User: The binder covers a surface of the archaeal signal recognition particle 19 kDa protein that is built from helices, strands and loops, including the start of the chain. What does that surface offer?

Target: MVRTRADHIVLWPSYFDTRKSRSEGRRTPKNQSIESPSAEEVHKAVKRLGFKATIDPSKSHPNAWWEKEGLVRVEKTISKAELISRVAAELKSTEGNRKLQ

Starting binder: MDIIERYRMSANYLLLQVEIAHKNGESLDILEDKHADLKDEVLSFYYLNEDDLSKREKRRFFRIFRILRRQFDIINQ

Computed backbone of the complex, before any changes:
Amino acid sequence: MVRTRADHIVLWPSYFDTRKSRSEGRRTPKNQSIESPSAEEVHKAVKRLGFKATIDPSKSHPNAWWEKEGLVRVEKTISKAELISRVAAELKSTEGNRKLQ
Amino acid sequence: MDIIERYRMSANYLLLQVEIAHKNGESLDILEDKHADLKDEVLSFYYLNEDDLSKREKRRFFRIFRILRRQFDIINQ
């Protein structure tokens, strides 16, 4: 059987989305989430934190958990839970800048 | 037992729990958390390994995705 790739972590934009329920994919508290993050925004946040990451150009869909919403693959240097927490904080701290674009 | 079969069994077991709780009018909050955790684990495995999966293995995952979708539909109706 093929083993899980332990050297990478997958992050979906829905992890960080205030508009998503837990069953729809949100993994961060709403006060640590932003409205409708894109895979590109997550990728930028991961890179600003200093992690090596690639973005998968798969389609993002508003109805994302069964459709490819785009994803970010991050080389694993910390636990997934810690990475999610740090990315959430980074997205939140730059939330104001996204609104100016 | 291989990892795909373990996921299938876990998904089926959770679906039964969701169905029973829903039928009994019980809160689904804990089961929603379990659904979200299992979904995340299965999808992460699939997308990290999809290039190494055979056509048959991918088909087995699609069956698991349908079980997860049924859980989602019950939780969110």
């Amino acid at each position: 059987m093929v083993r899980t790739r332990a050297d990478h972590i997958v992050l979906w934009p829905s992890y960080f989305d205030t508009r998503k329920s837990r069953s729809e994919g949100r993994r961060t508290p709403k006060n640590q989430s932003i409205e409708s993050p894109s895979a590109e925004e997550v990728h930028k946040a991961v890179k600003r934190l200093g992690f090596k990451a690639t973005i998968d150009p798969s389609k993002s869909h508003p109805n994302a958990w069964w459709e490819k919403e785009g994803l970010v693959r991050v080389e694993k240097t910390i636990s997934k839970a810690e990475l999610i927490s740090r990315v959430a904080a980074e997205l939140k701290s730059t939330e104001g800048n996204r609104k100016l674009q | 037992m291989d990892i795909i079969e373990r996921y299938r069994m876990s998904a089926n077991y959770l679906l039964l729990q969701v169905e029973i709780a829903h039928k009994n009018g019980e809160s689904l909050d804990i089961l929603e958390d379990k659904h979200a955790d299992l979904k995340d684990e299965v999808l992460s495995f699939y997308y990290l390994n999809e290039d190494d999966l055979s056509k048959r293995e991918k088909r087995r995952f699609f069956r698991i995705f349908r079980i997860l979708r049924r859980q989602f539909d019950i939780i969110n109706q």

Advisor: It mixes positive side chains, such as R5, R22, R27 and K80, with nonpolar and aromatic ones, such as V10, W12, W66 and L71. The binder meets it mainly through its second and third helices. All structures and binding changes here are computer predictions, not measurements.

User: The first round is L48F, in the binder's second helix. The leucine rests against target H8 and V10, and its backbone hydrogen-bonds to R5. What happens?

Advisor: Predicted binding is reduced, and the variant has no reliable placement on the target. The larger, rigid ring may not fit where leucine does.

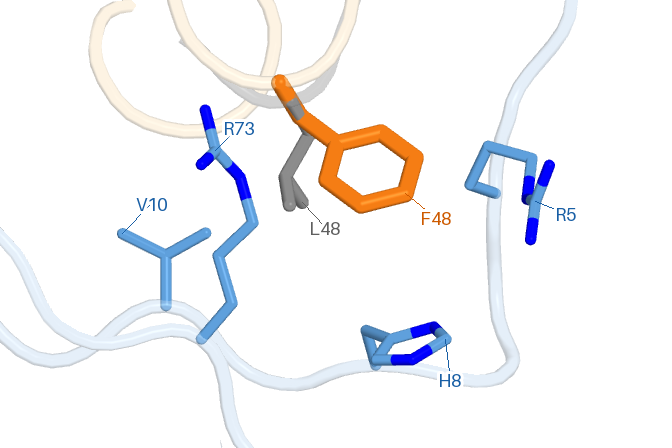
L48F beside target R5, H8, V10 and R73, with the old side chain gray, the new one orange and target residues blue. Throughout, dashed lines are the polar contacts of just the one model drawn; only those that persist from model to model count as bonds in the text.

User: What about A36L, in the same helix? The alanine only grazes target R22.

Advisor: This is a much poorer predicted binder, with no trustworthy docking. Alanine probably sits where there is little room for more bulk.

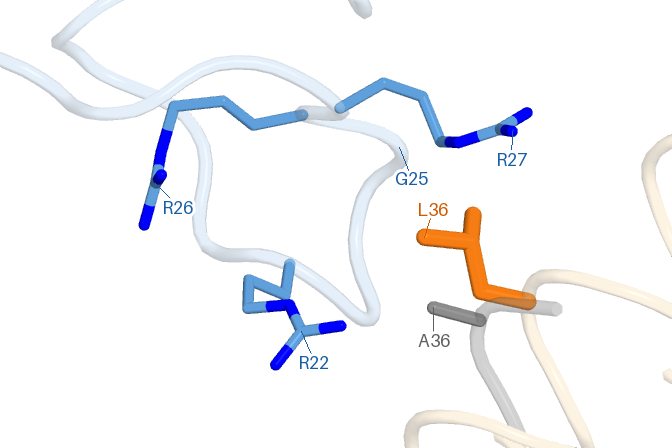
A36L with target R22, G25, R26 and R27.

User: In the third helix, L68 lightly brushes target W66. How does L68K fare?

Advisor: It reduces predicted binding and leaves the complex uncertain. Leucine may support the local packing in a way that a charged, flexible lysine cannot.

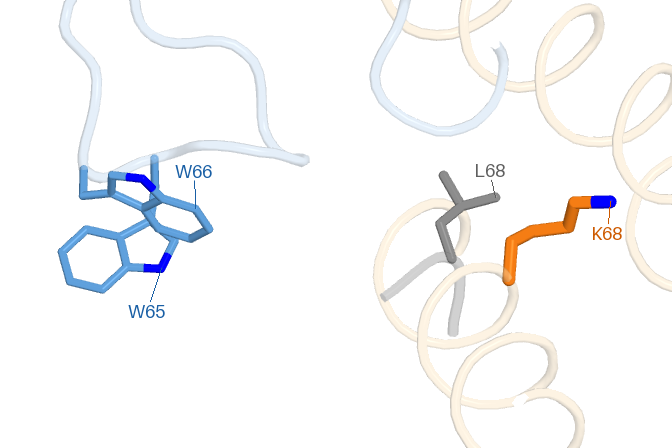
L68K near target W65 and W66.

User: Back at L48, which lies against target H8 and V10, what does L48D do?

Advisor: The variant is a poorer predicted binder, without a dependable binding position. Aspartate is shorter and charged. Taken with phenylalanine, it suggests this spot suits a medium-sized nonpolar side chain.

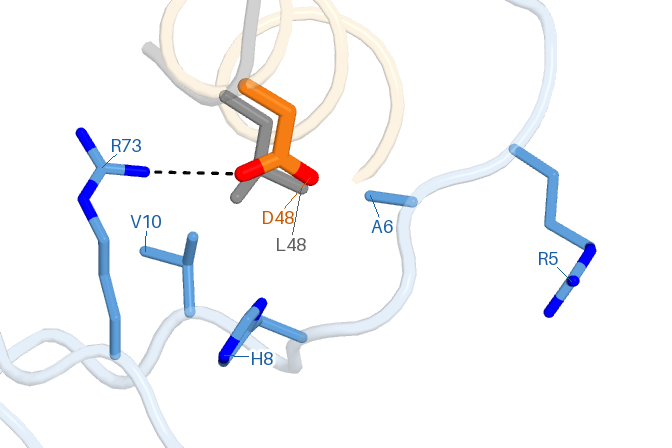
L48D with target R5, A6, H8, V10 and R73.

User: Next door, binder N49 leans on target T4. And N49D?

Advisor: Predicted binding is reduced, and where the binder sits is unclear. The shape hardly changes, so the negative charge may be responsible, though the contacts don't show why.

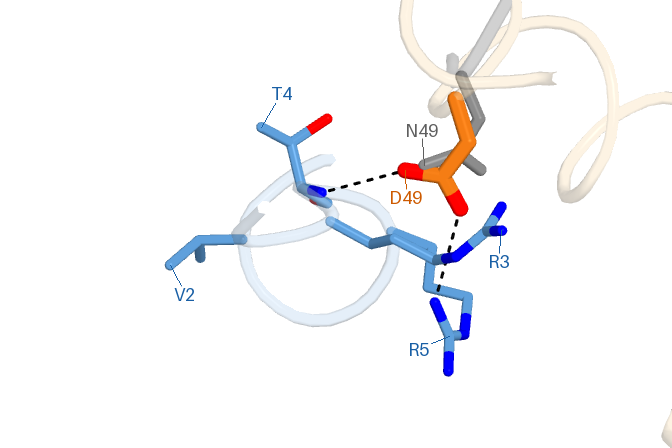
N49D beside target V2, R3, T4 and R5.

User: The next replacement is L68Y, at the leucine that skims target W66.

Advisor: Predicted binding is sharply reduced, with no credible arrangement of the pair. Tyrosine may be too bulky. Both replacements here suggest that leucine matters more than its light contact implies, perhaps within the binder's own fold.

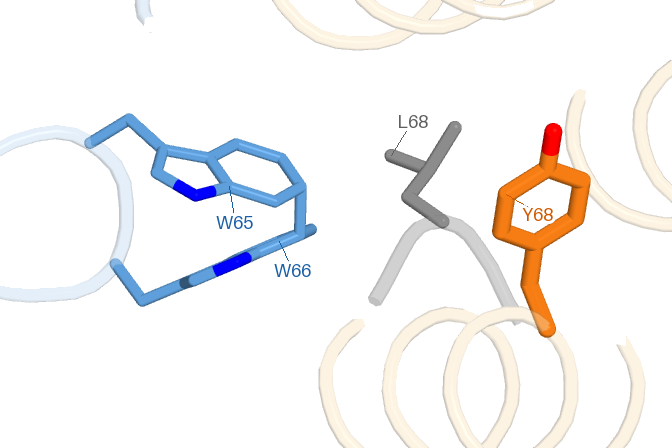
L68Y, overlaid on the earlier design's pose, with target W65 and W66.

User: Binder D40, in the second helix, hydrogen-bonds to target Y15, presses against Y15 and R27, and forms salt bridges with R27 and K80. What follows from D40N?

Advisor: It gives a poorer predicted binder whose placement is unresolved. Asparagine keeps the size but removes the charge, so the salt bridges are probably what counts.

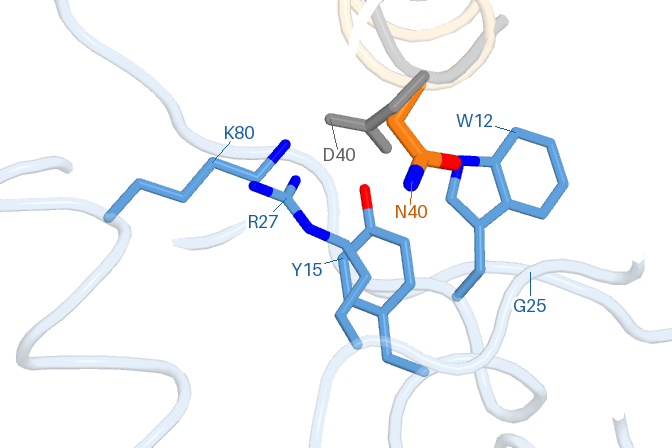
D40N among target W12, Y15, G25, R27 and K80.

User: D29, early in that helix, has no lasting contact with the target. What about D29F?

Advisor: Predicted binding is essentially unchanged, and the starting design remains the current lead. The phenylalanine finds no stable partner either, probably lying outside the interface. Elsewhere, binder K39 gains contact with target H61 and a hydrogen bond to N63, which binder F72 also meets, without evident benefit.

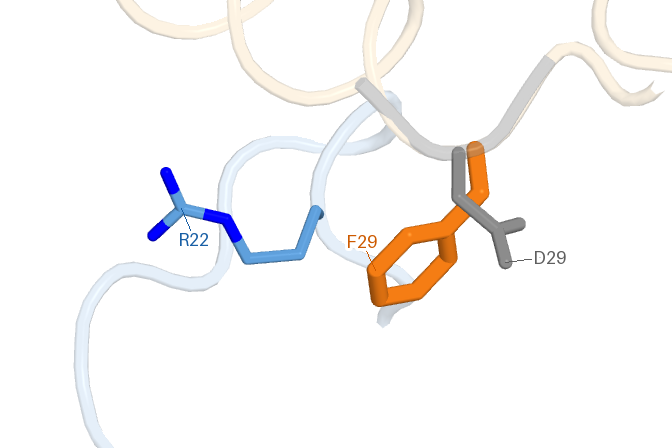
D29F with target R22.

User: Binder Y47, late in the second helix, lies against target W12 and L71. How does Y47I do?

Advisor: It is a much better predicted binder and becomes the current lead. Isoleucine keeps W12 and L71 and also reaches target V10 and K59. A compact, branched side chain probably nestles into this largely nonpolar patch better than a long phenol ring.

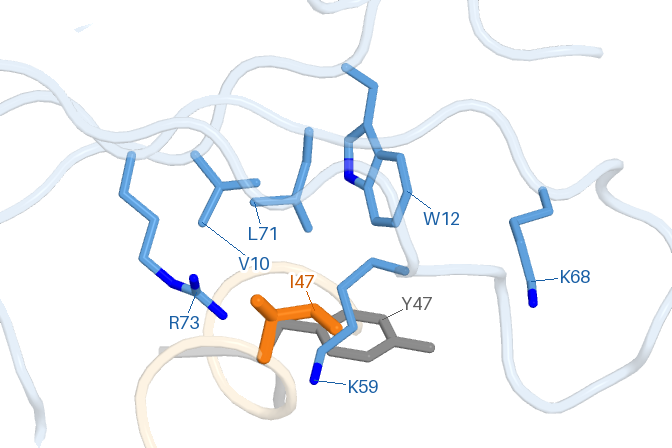
Y47I with target V10, W12, K59, K68, L71 and R73.

User: Building on that comes H35Y, in the same helix. The histidine touches target S23.

Advisor: Predicted binding is improved, so the current lead now carries Y47I and H35Y. Tyrosine still touches S23, while hydrogen bonds from binder K39 to the S23 backbone and from the L48 backbone to target R5 disappear. The larger ring may cover the surface better, but the contacts don't explain the gain.

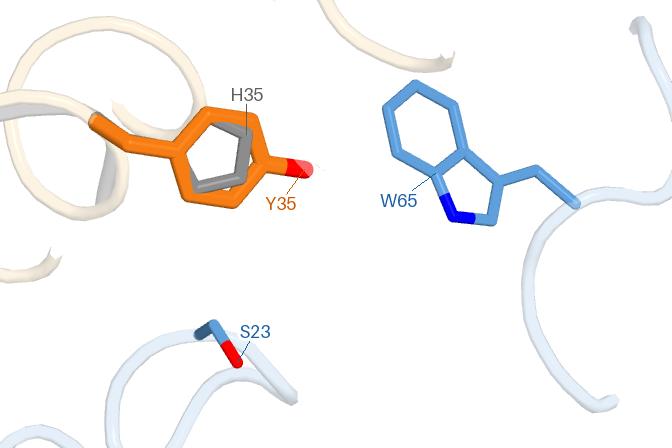
H35Y beside target S23 and W65.

User: In the current lead, N49 rests on target T4 and R5. What does N49T do?

Advisor: It leaves predicted binding about the same and is not kept. Threonine only brushes R5, suggesting that asparagine's packing contributes little.

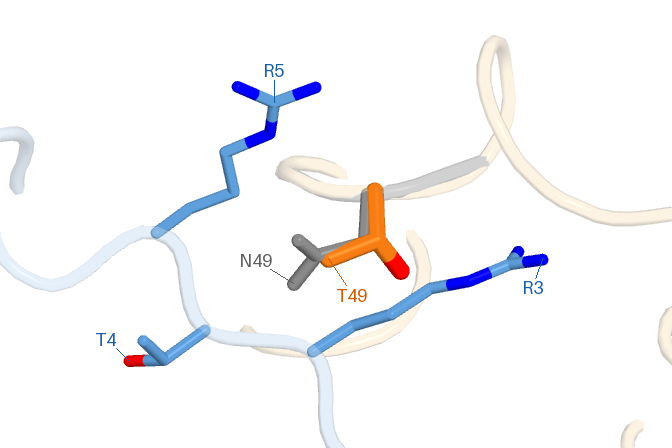
N49T with target R3, T4 and R5.

User: Binder D33, in the second helix, forms a salt bridge with target R22. And D33N?

Advisor: Predicted binding is effectively unchanged, so the current lead stands. Asparagine makes only faint contact with R22, but binder D37 takes up a salt bridge to it and A36 settles against it. The neighbours appear to compensate.

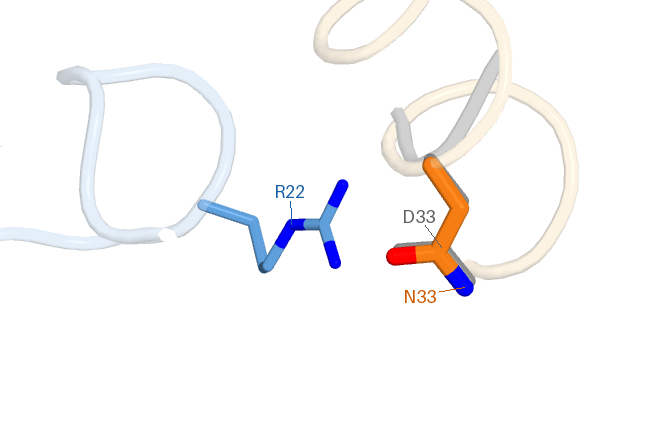
D33N next to target R22.

User: Beside it, binder E32 lies against target R22 and S23, hydrogen-bonding to both the side chain and backbone of S23. What happens with E32D?

Advisor: The result is a far poorer predicted binder. Aspartate scarcely reaches either residue and loses those hydrogen bonds, and a regained bond from binder K39 to the S23 backbone doesn't make up for them. The charge is the same, so reach seems decisive.

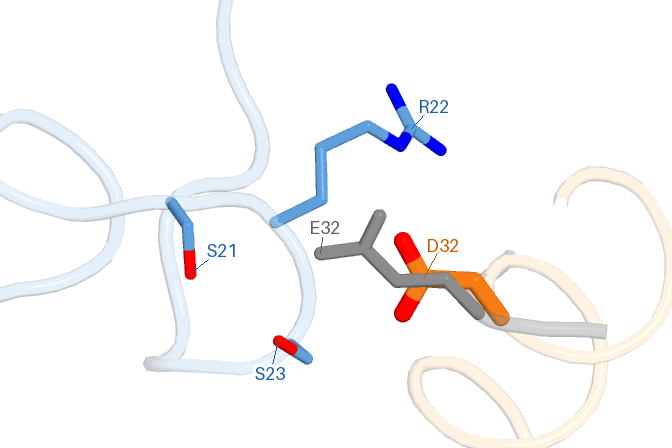
E32D with target S21, R22 and S23.

User: At the far end of the second helix, E50 has a salt bridge with target K59 in the current lead. What about E50Q?

Advisor: Predicted binding is improved, and E50Q joins the current lead. Glutamine gives up the bridge and just grazes target R73. Elsewhere, binder A36 and D37 engage target R22, the latter by a salt bridge, and binder Y46 meets W66. Binder K39, L43 and F62 lose contact with target W66, H61 and P62, respectively. A small shift of the binder may underlie the gain, though no single contact accounts for it.

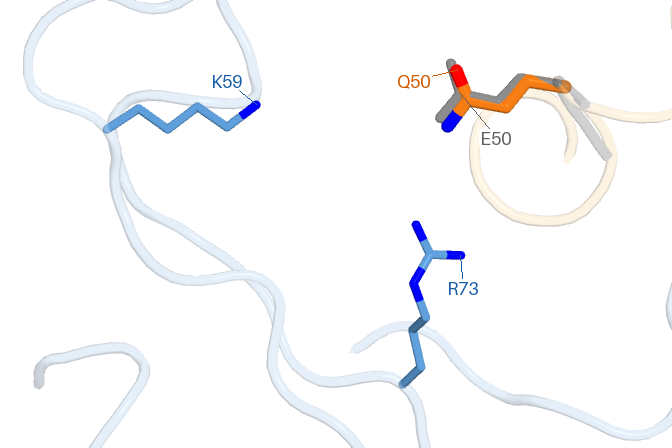
E50Q with target K59 and R73.

User: N49 now touches target T4 and hydrogen-bonds to the R5 backbone. How does N49S fare?

Advisor: Predicted binding holds about level, and the replacement is not carried forward. Serine has no persistent target contact, so asparagine's interactions seem dispensable. Small neutral polar residues are tolerated here, whereas aspartate, in the starting design, is not.

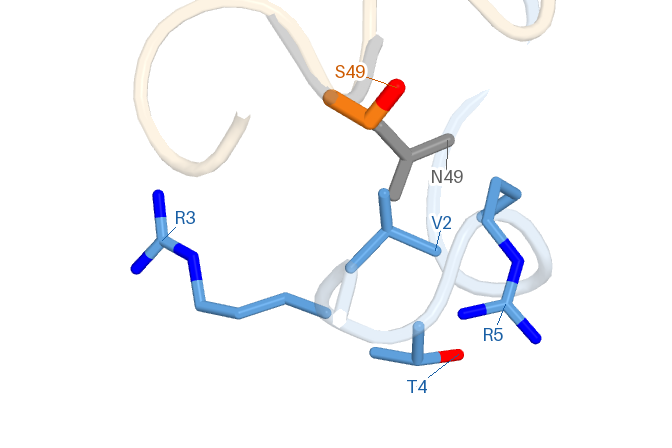
N49S near target V2, R3, T4 and R5.

User: And E32L, at the glutamate that contacts target R22 and hydrogen-bonds to S23?

Advisor: Predicted binding is greatly reduced. Leucine still lies against R22 and S23 but cannot make the hydrogen bonds, and binder D40 stops packing against target R27. Together with E32D, this suggests the position needs both length and a polar tip.

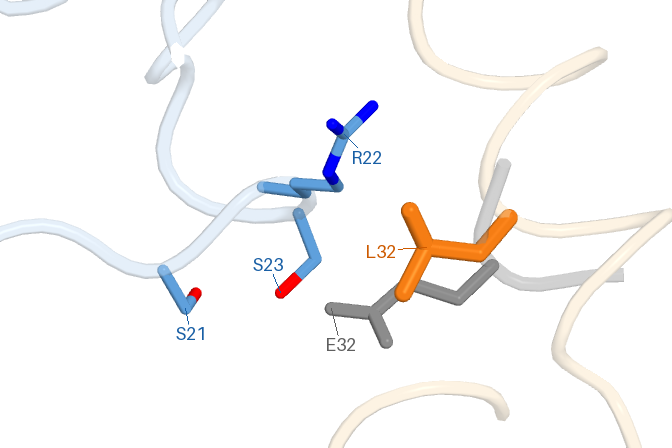
E32L with target S21, R22 and S23.

User: Which design comes out best overall?

Advisor: The one carrying Y47I, H35Y and E50Q. It is a much better predicted binder than the start, and its interface is modelled with confidence.

Final binder: MDIIERYRMSANYLLLQVEIAHKNGESLDILEDKYADLKDEVLSFYILNQDDLSKREKRRFFRIFRILRRQFDIINQ

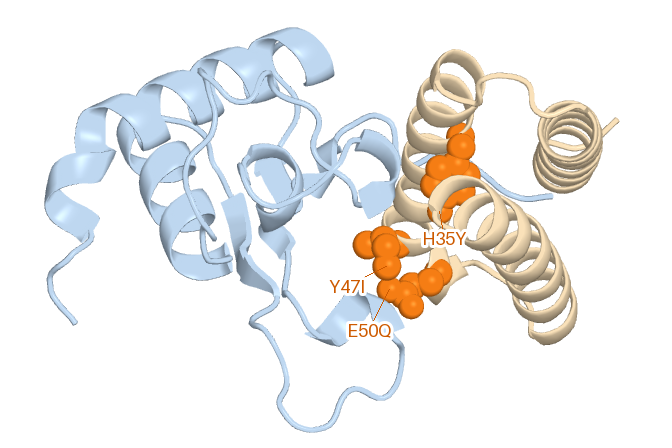
The final complex, with the target pale blue, the binder pale orange and the side chains that differ from the start as orange spheres.

User: So what does this target want from a binder?

Advisor: The predictions favor acidic anchors on the second helix: a full-length glutamate at 32 to hydrogen-bond with target S23, and aspartate at 40 to pair with R27 and K80. Around target V10, they favor medium-sized aliphatic side chains, isoleucine at 47 and leucine at 48. Tyrosine at 35 and neutral glutamine at 50 are also preferred, for less clear reasons. Binder L43, Y46, F62 and F65 cover target W66 in the final model, although no round tests them.

Position 36 does best as the small alanine, and 68 as leucine. There is more freedom at 29, at 33 when D37 can pair with target R22, and at 49 among neutral polar residues. The predictions argue against shortening E32 or making it nonpolar, neutralizing D40, adding bulk at 36, 48 or 68, and introducing aspartate at 48 or 49 or lysine at 68.